The target was a transcriptional regulator of the MarR family.

Target sequence: MNTDWERNSDVHLQIVLQRAVRKIDGKIGKDFREKGITSSQFSVLDVLYTKGEMRICELIEKVLSTSGNMTVVVKNMEQKGWLYRKSCPKDKRVFLVGLTDEGKKLFENLLPEHRKEIEETYGILSDEERRELIRILKKFKDI

Starting minibinder sequence: DDDDDRNRAYRRQFIYFSSELLSVIRNGDEETRREAIRLAQRLSRAFAAYERASGEEARRLALELIEAFFATLYFLEEVRSQ

A model of the two together, with the target as the first chain:
């Protein structure tokens, strides 16, 4: 017996995908949120740890959310001693930002449990399923 | 949508920083006032250009606007520490 959702596979897909994302978001990031780190702060730590010092504007673009409060987020993290800033030697109109030693240590302390959450969440997928899902999801990159 | 939310946030930041720069212009010494005027002009031009643009050009101009926001933020921090 089919429901309207099964007969309209696009609507069914949307419902299943939305439910899956909600479940995944509840699991991934739980540890750092319990430790008082917001998702925005974690994203800033992650980008700067992975890619190194960069222009503040580039950082904001890479961690862009629907909120325009990233100026406040970056300033607050600087005040907490996790980020440093400096003027670009070649262009004083440009500011660079990077992680302090404290910021690096903070992220490194958060990372093992975060990676464990990711591994546990997606561990239900085989390697082939994971690769195929990535391939499929990449089709939406430019929509 | 996300673009509308971002535009609204940038407008709020523009208004806030412009107001703060006006206060510095009104109350600062000559050198501080001159820098505040320069930043106000930079911010106004960057915001106006961003508002008129769309697509890839808007994305590029958003980076210029964000840099102007941070330049203003750090200037105001320096003034307050005096």
């Amino acid at each position: 017996m089919n429901t309207d959702w099964e007969r309209n596979s696009d609507v069914h897909l949307q419902i299943v995908l939305q439910r899956a994302v909600r479940k995944i978001d509840g699991k991934i990031g739980k540890d750092f949120r319990e430790k008082g780190i917001t998702s925005s702060q974690f994203s800033v730590l992650d980008v700067l740890y992975t890619k190194g010092e960069m222009r503040i504007c580039e950082l904001i673009e890479k961690v862009l959310s629907t909120s325009g409060n990233m100026t406040v987020v970056v300033k607050n993290m600087e005040q907490k001693g996790w980020l440093y800033r400096k003027s670009c030697p070649k262009d004083k109109r440009v500011f660079l930002v990077g992680l302090t030693d404290e910021g690096k240590k903070l992220f490194e302390n958060l990372l093992p449990e975060h990676r464990k959450e990711i591994e546990e969440t997606y561990g239900i997928l085989s390697d082939e399923e994971r690769r195929e899902l990535i391939r499929i999801l990449k089709k939406f990159k430019d929509i | 949508d996300d673009d509308d939310d971002r535009n609204r946030a940038y407008r709020r930041q523009f208004i806030y920083f412009s107001s703060e720069l006006l206060s510095v212009i009104r109350n600062g010494d000559e050198e501080t006032r001159r820098e505040a005027i320069r930043l106000a002009q930079r911010l106004s031009r960057a915001f106006a250009a961003y508002e008129r643009a769309s697509g890839e050009e808007a994305r590029r101009l958003a980076l210029e606007l964000i840099e102007a926001f941070f330049a203003t933020l750090y200037f105001l921090e320096e003034v307050r520490s005096q």

Every structure and every effect on binding described here was computed by a prediction model, and none was measured.

The first design made three swaps in the binder's third helix: glutamate 67 to aspartate, tyrosine 74 to tryptophan and glutamate 77 to aspartate. Glu67 had formed a salt bridge with target Arg55 and rested against Cys57. Tyr74 had lain against target Ile56, Arg85 and Phe95 while hydrogen bonding to Glu78, and Glu77 had paired with target Lys75.

The design ranked far higher and became the parent sequence, the basis for further swaps. Both aspartates kept their salt bridges, although Asp77 sat near the like charge of target Glu78. Trp74 retained the tyrosine's contacts and added target Val97, and binder Ala71 came against target Phe95. The larger ring may have filled this largely nonpolar patch better, but the gain could not be assigned to one swap.

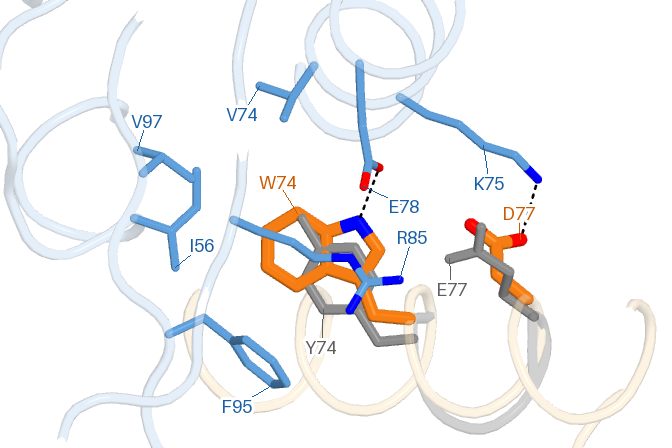
Tyrosine 74 to tryptophan and glutamate 77 to aspartate, with old side chains in gray, new ones in orange, and target residues including Ile56, Lys75, Glu78, Phe95 and Val97 in blue. Dashes in these pictures mark polar contacts in a single prediction; only those that persist from model to model count as bonds in the text.

In the second helix, the swap was arginine 42 to tryptophan. Arg42 had lain along target Arg93 and hydrogen bonded to its backbone, bringing two positive charges close together. This design was predicted to bind more tightly and was carried forward. Trp42 still lay against Arg93, without the hydrogen bond, and binder Trp74 gained contact with target Val74. Replacing a repelling charge with a broad aromatic face, a good partner for arginine, probably outweighed the lost bond.

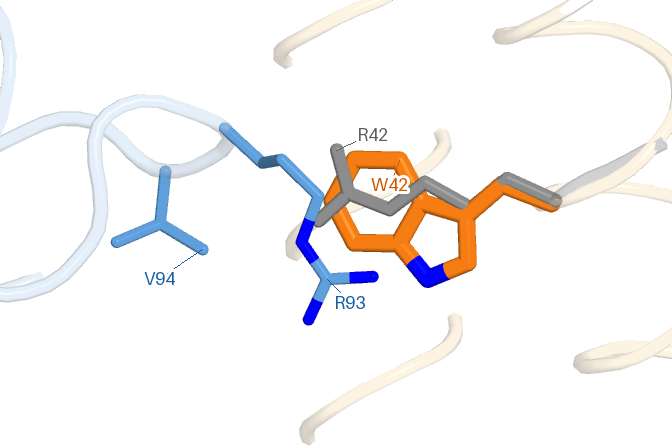
Arginine 42 to tryptophan, beside target Arg93 and Val94.

One design combined alanine 9 to methionine and phenylalanine 17 to leucine, both in the first helix, with aspartate 77 to glutamate. Ala9 and Phe17 had only grazed target Gly68 and Thr71, respectively, while Asp77 had held the salt bridge to target Lys75.

The combination ranked lower than the parent sequence and was dropped. Met9 reached target Asn69, but Leu17 had no stable contact, and Glu77 lost Lys75 while staying near target Glu78. Binder Gln13 also lost its hydrogen bond to the target's Gly68 backbone, and Trp74 came away from target Ile56 and Val97. These losses plausibly outweighed the new contact, though no single swap could be blamed.

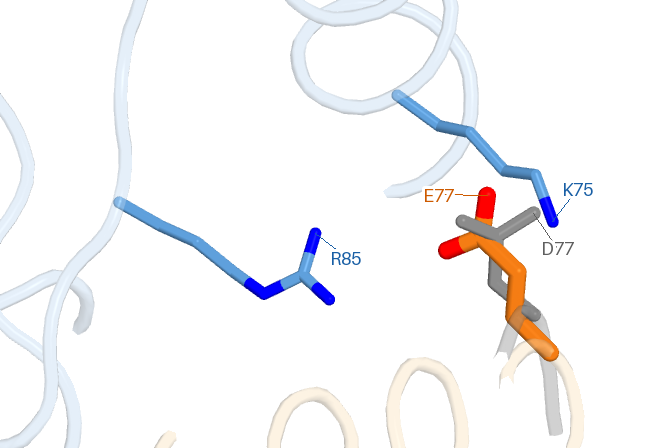
Aspartate 77 to glutamate, with target Lys75 and Arg85.

The swap of tryptophan 42 to tyrosine changed the ring that lay against target Arg93. Predicted binding was weaker, so Trp42 stayed. Tyr42 still met Arg93, but binder Asp67 lost a contact with target Val94. The smaller ring may have covered the arginine on this target loop less effectively.

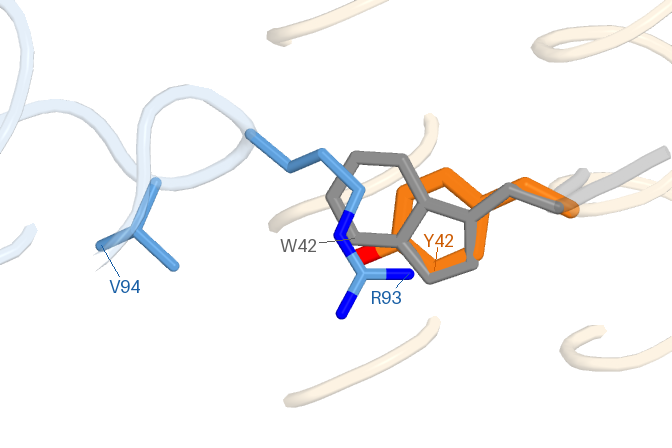
Tryptophan 42 to tyrosine, next to target Arg93 and Val94.

One turn earlier in the second helix, arginine 38 to tryptophan replaced a residue that had only brushed target Arg93. The swap was predicted to be deleterious and was not kept. Trp38 settled against Arg93, while binder Trp74 lost contact with target Val74. The contacts gave no clear explanation, though a second large ring may have had little to add where Trp42 already covered the arginine.

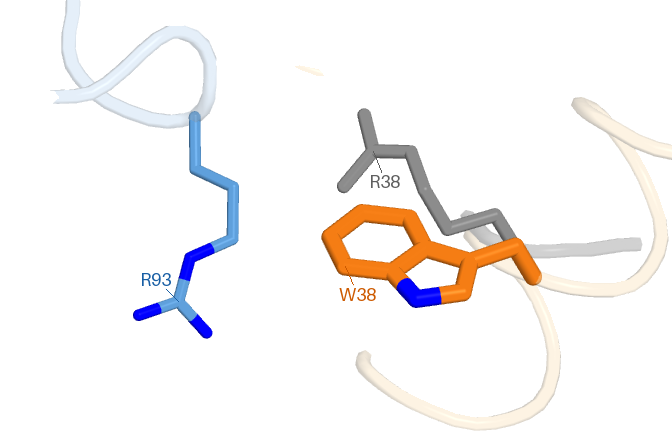
Arginine 38 to tryptophan, with target Arg93.

In the third helix, phenylalanine 69 to isoleucine altered a residue at the edge of the interface, in marginal contact with target Thr71. The design ranked higher and became the new parent sequence. Ile69 touched Thr71 just as lightly, so the contacts did not account for the gain. A better fit within the binder itself was one possibility.

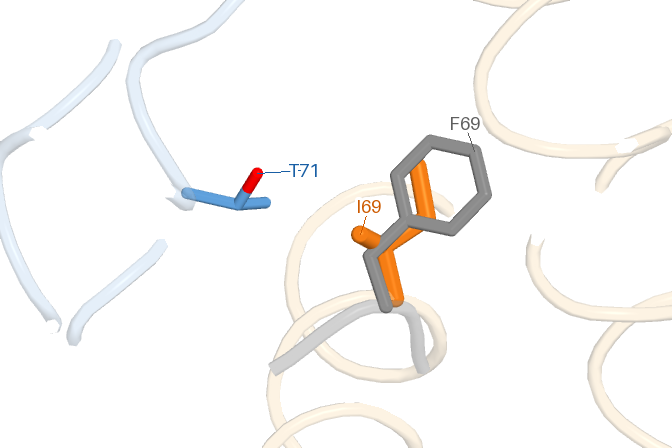
Phenylalanine 69 to isoleucine, near target Thr71.

Next came alanine 71 to glutamine, also in the third helix, where the alanine's methyl group had rested on target Phe95. Binding was predicted to be much weaker, and the parent sequence was retained. Gln71 still touched Phe95, and binder Gln13 gained a hydrogen bond to target Thr71, but Asp67 lost target Val94 and Trp74 lost target Val74. A longer, polar side chain probably fitted poorly where the helix passed close to an aromatic ring.

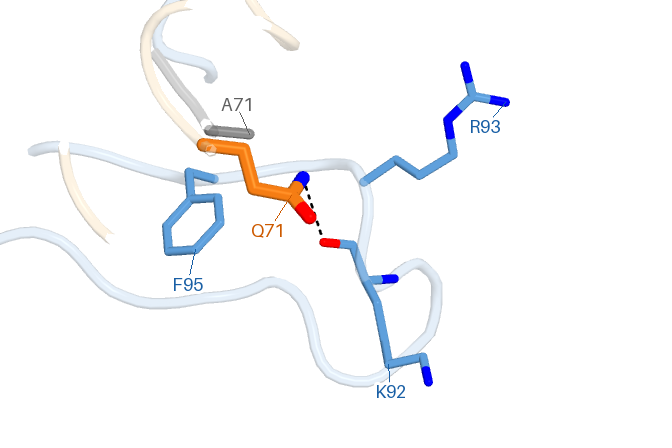
Alanine 71 to glutamine, with target Lys92, Arg93 and Phe95.

Near the start of the first helix, aspartate 5 to glutamate lengthened a side chain that had no lasting contact with the target. The swap was predicted to be neutral and was not adopted. Glu5 found no partner either, consistent with a conservative change away from the interface.

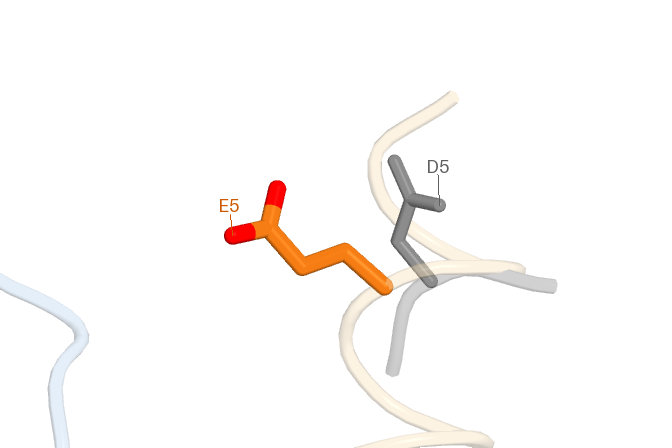
Aspartate 5 to glutamate, with no target residue near enough to be drawn.

Leucine 61 to arginine put a charge at a third-helix position that had made no consistent contact with the target. The design ranked about level with the parent sequence, which stayed in place. Arg61 did not engage the target, and binder Trp74 lost its contact with target Val74. That this loss carried no evident cost suggested that the contact was a poor guide to ranking on its own.

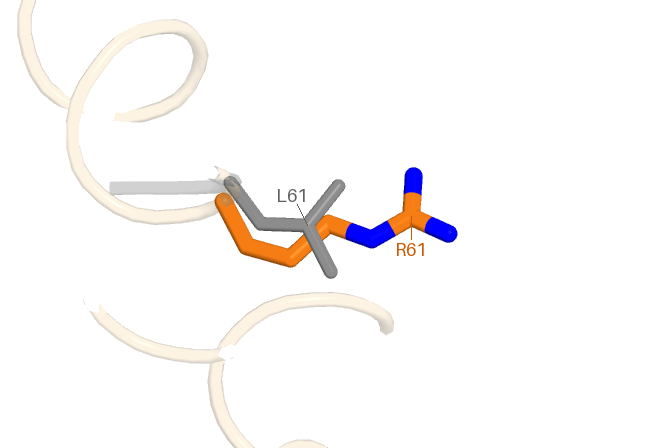
Leucine 61 to arginine, with no target residue within drawing range.

The swap of leucine 63 to methionine involved a third-helix residue that had leaned on target Cys57 and Glu61. Predicted binding was essentially unchanged, and Leu63 was kept. Met63 held both contacts and also reached target Glu58. The extra contact between a flexible nonpolar chain and an acidic residue apparently added little.

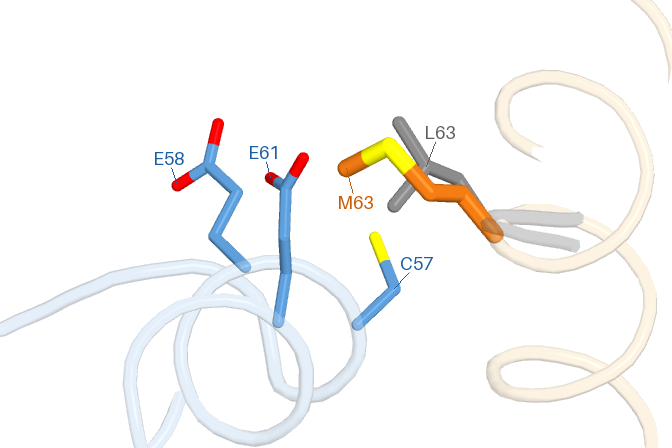
Leucine 63 to methionine, beside target Cys57, Glu58 and Glu61.

Phenylalanine 70 to tyrosine added a hydroxyl in the middle of the third helix's binding face, where Phe70 had nestled among target Ile56, Ile60, Thr71 and Val74. This design ranked far lower and was set aside.

Tyr70 left Ile60, reached target Arg85, Phe95 and Val97, and hydrogen bonded to target Glu78, all partners of binder Trp74 in the parent sequence. Trp74 in turn lost target Ile56, Val74 and Phe95 and lay against Lys75 and Glu78, while binder Leu73 picked up target Val72. The hydroxyl's need for a polar partner seemed to have drawn the ring out of its nonpolar seat and displaced the tryptophan.

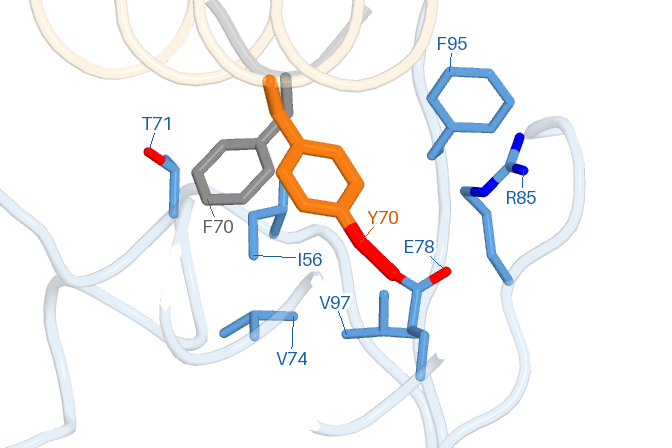
Phenylalanine 70 to tyrosine, among target Ile56, Thr71, Val74, Glu78, Arg85, Phe95 and Val97.

Another design changed aspartate 67 to tryptophan. Asp67 had formed the salt bridge with target Arg55 and fitted against Cys57 and Val94. The swap was predicted to be strongly deleterious and was discarded. The binder could not be placed on the target with confidence, so no new contacts could be read. Loss of the charge pair and added bulk in a close-fitting spot were both plausible causes.

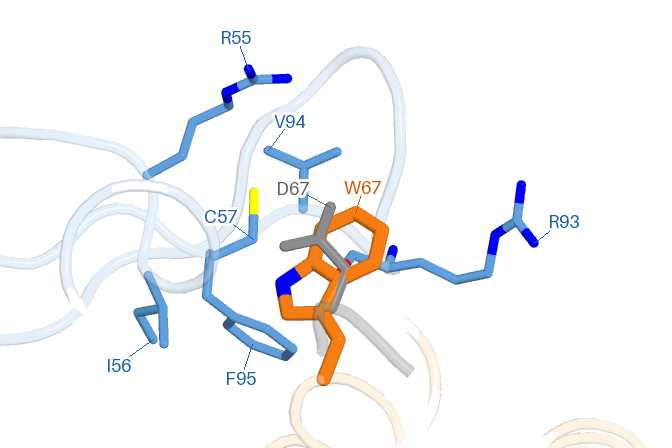
Aspartate 67 to tryptophan, with target residues including Arg55, Cys57 and Val94.

The swap of binder tryptophan 74 to valine replaced a ring that had spanned target Ile56, Val74, Arg85, Phe95 and Val97 and hydrogen bonded to Glu78. The design was predicted to bind far more weakly, so the tryptophan remained.

The valine touched only target Lys75, Arg85 and Phe95, and its side chain could offer no hydrogen bond. Binder Phe70 shifted from target Ile60 toward Arg85 and Phe95, Ala71 lost Phe95, and Ile69 closed in on target Thr71. Valine was probably too small for this patch, and the rearrangement around it apparently could not compensate.

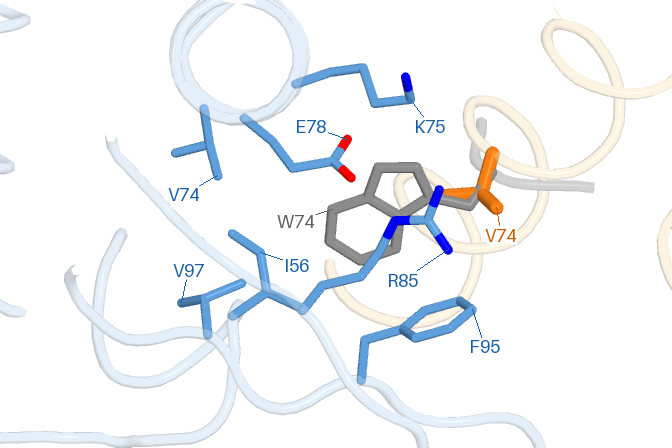
Binder tryptophan 74 to valine, with target residues including Ile56, Lys75, Glu78, Arg85, Phe95 and Val97.

Three third-helix swaps were then made together: glutamate 64 to lysine, phenylalanine 70 to leucine and alanine 71 to leucine. Glu64 had skimmed target Arg93, Phe70 had sat among target Ile56, Ile60, Thr71 and Val74, and Ala71 had touched target Phe95.

The design ranked far below the parent sequence and was not pursued. No reliable arrangement of the complex emerged. A positive charge near Arg93, a smaller side chain at position 70 and a larger one at 71 could each have contributed, but their effects could not be separated.

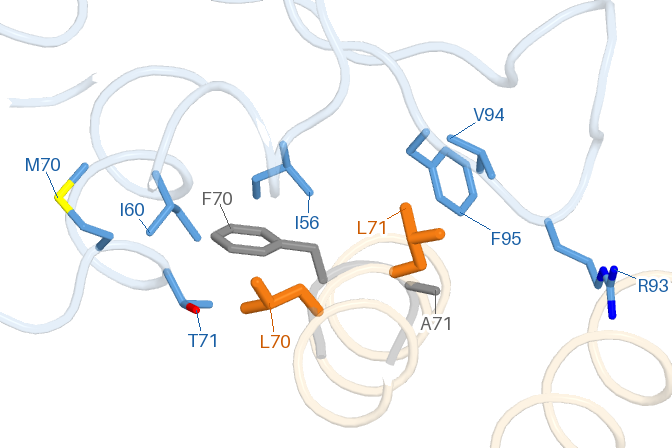
Phenylalanine 70 to leucine and alanine 71 to leucine, with target residues including Ile56, Ile60, Thr71 and Phe95.

Toward the end of the third helix, aspartate 77 to tyrosine replaced the acid that had paired with target Lys75 while lying near target Glu78. Much weaker binding was predicted, and Asp77 was retained. Tyr77 rested against Lys75 without a salt bridge. The attraction to the lysine appeared to be worth more than an aromatic contact and any relief from the neighboring negative charge.

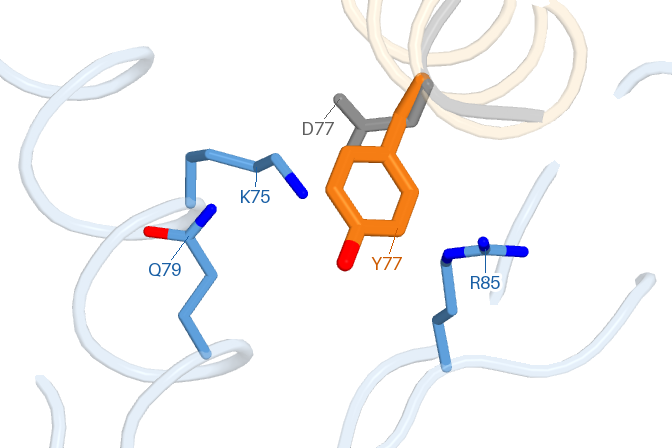
Aspartate 77 to tyrosine, near target Lys75, Gln79 and Arg85.

Glutamate 64 to aspartate shortened a third-helix side chain that had only just reached target Arg93. The ranking hardly moved, and the parent sequence was left as it was. Asp64 made no persistent contact with the target, suggesting that the glutamate's glancing touch had contributed little.

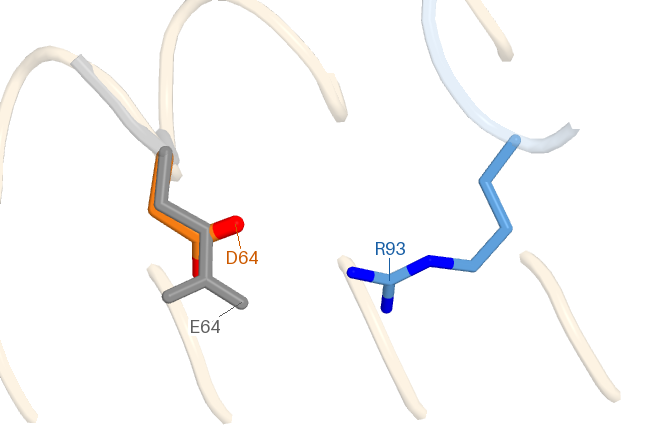
Glutamate 64 to aspartate, with target Arg93.

Leucine 63 to valine changed the binder residue lying against target Cys57 and Glu61. This swap was predicted to be deleterious and was not carried forward. Val63 kept Cys57 but no longer reached Glu61. The lost contact was not necessarily the cause, since valine branches right beside the backbone and generally suits a helix less well than leucine or methionine.

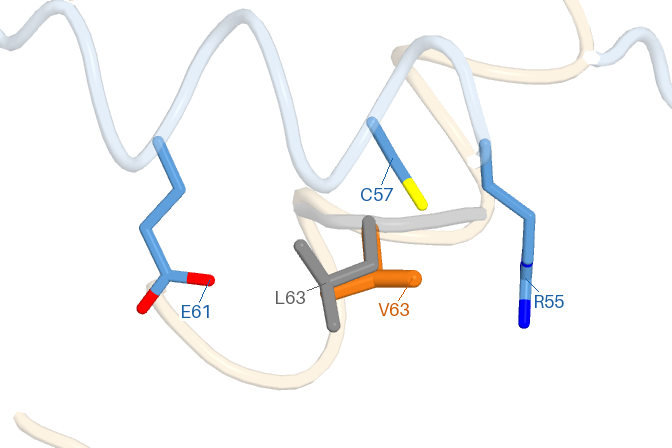
Leucine 63 to valine, beside target Arg55, Cys57 and Glu61.

The swap of aspartate 67 to glutamate restored the starting residue at a position where Asp67 had paired with target Arg55 and touched Cys57 and Val94. The design ranked lower, leaving the aspartate in place. Glu67 kept the salt bridge and Cys57 but lost Val94, and binder Trp74 lost target Val74. With charge unchanged, this comparison isolated side-chain length. The shorter acid may have let the helix sit more snugly against the target.

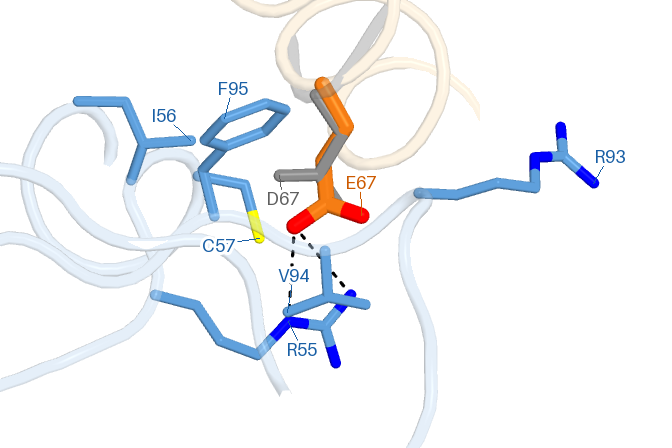
Aspartate 67 to glutamate, with target residues including Arg55, Cys57 and Val94.

Leucine 63 to alanine cut the side chain that had met target Cys57 and Glu61 back to a methyl group. The swap was predicted to be neutral, and the parent sequence was kept. Ala63 touched only Cys57, just as valine had. Contact with Glu61 therefore seemed dispensable, and valine's penalty more likely came from its branched shape, since alanine, leucine and methionine all sit comfortably in helices.

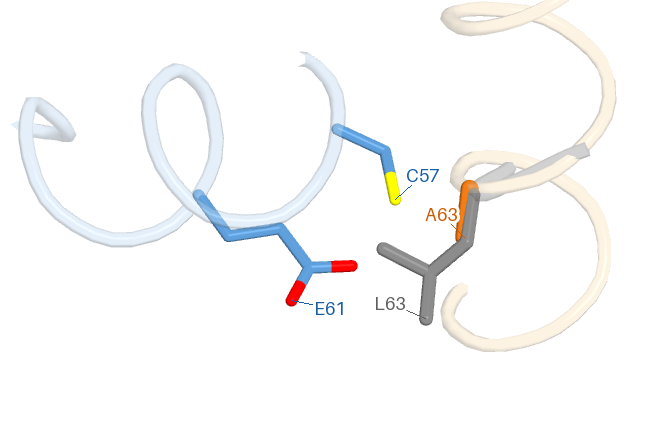
Leucine 63 to alanine, next to target Cys57 and Glu61.

The best design overall carried arginine 42 to tryptophan, glutamate 67 to aspartate, phenylalanine 69 to isoleucine, tyrosine 74 to tryptophan and glutamate 77 to aspartate. It ranked far higher than the starting minibinder, and its interface was predicted with confidence.

Final sequence: DDDDDRNRAYRRQFIYFSSELLSVIRNGDEETRREAIRLAQWLSRAFAAYERASGEEARRLALELIDAIFATLWFLDEVRSQ

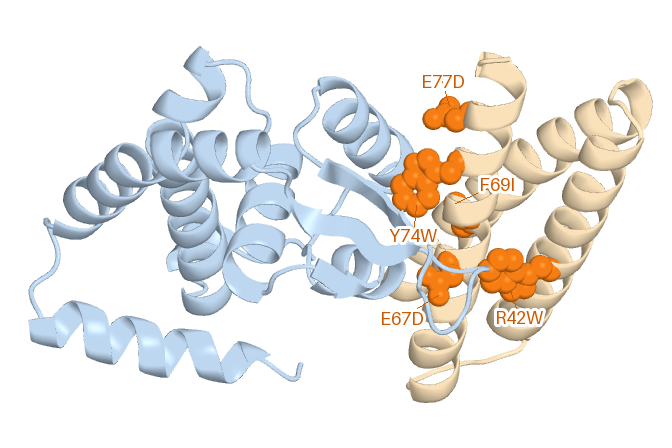
The whole final complex, with the target in pale blue, the binder in pale orange and the side chains that differ from the start as orange spheres.

Against this target, the predictions favored an interface carried by the binder's third helix, with two aromatic residues at its center. Position 70 suited phenylalanine, a ring with no polar group, against target Ile56, Ile60, Thr71 and Val74. Position 74 suited tryptophan, large enough to reach from target Ile56 to Phe95 and Val97 while hydrogen bonding to Glu78. Between them, a small Ala71 fitted against target Phe95. Binder Ile66 and Leu73 extended this face, and Gln13 and Phe17 contributed from the first helix, though none of these was varied alone.

Around that center, the predictions favored acids facing the target's basic residues: the short Asp67 for target Arg55, and Asp77 for target Lys75. The binder's own Glu78, never swapped, also paired with target Arg85. Target Arg93 was better met by tryptophan at position 42 than by arginine or tyrosine. Position 63 accepted helix-friendly side chains of different sizes, and isoleucine was preferred to phenylalanine at 69 for reasons the contacts did not show.

The largest predicted penalties from single swaps came with a hydroxyl on the ring at binder position 70, a longer polar side chain at 71, a small one at 74, and an aromatic residue in place of the acid at 67 or 77. The predictions also disfavored, less severely, valine at 63, the longer acid at 67 and a second tryptophan beside target Arg93 at position 38.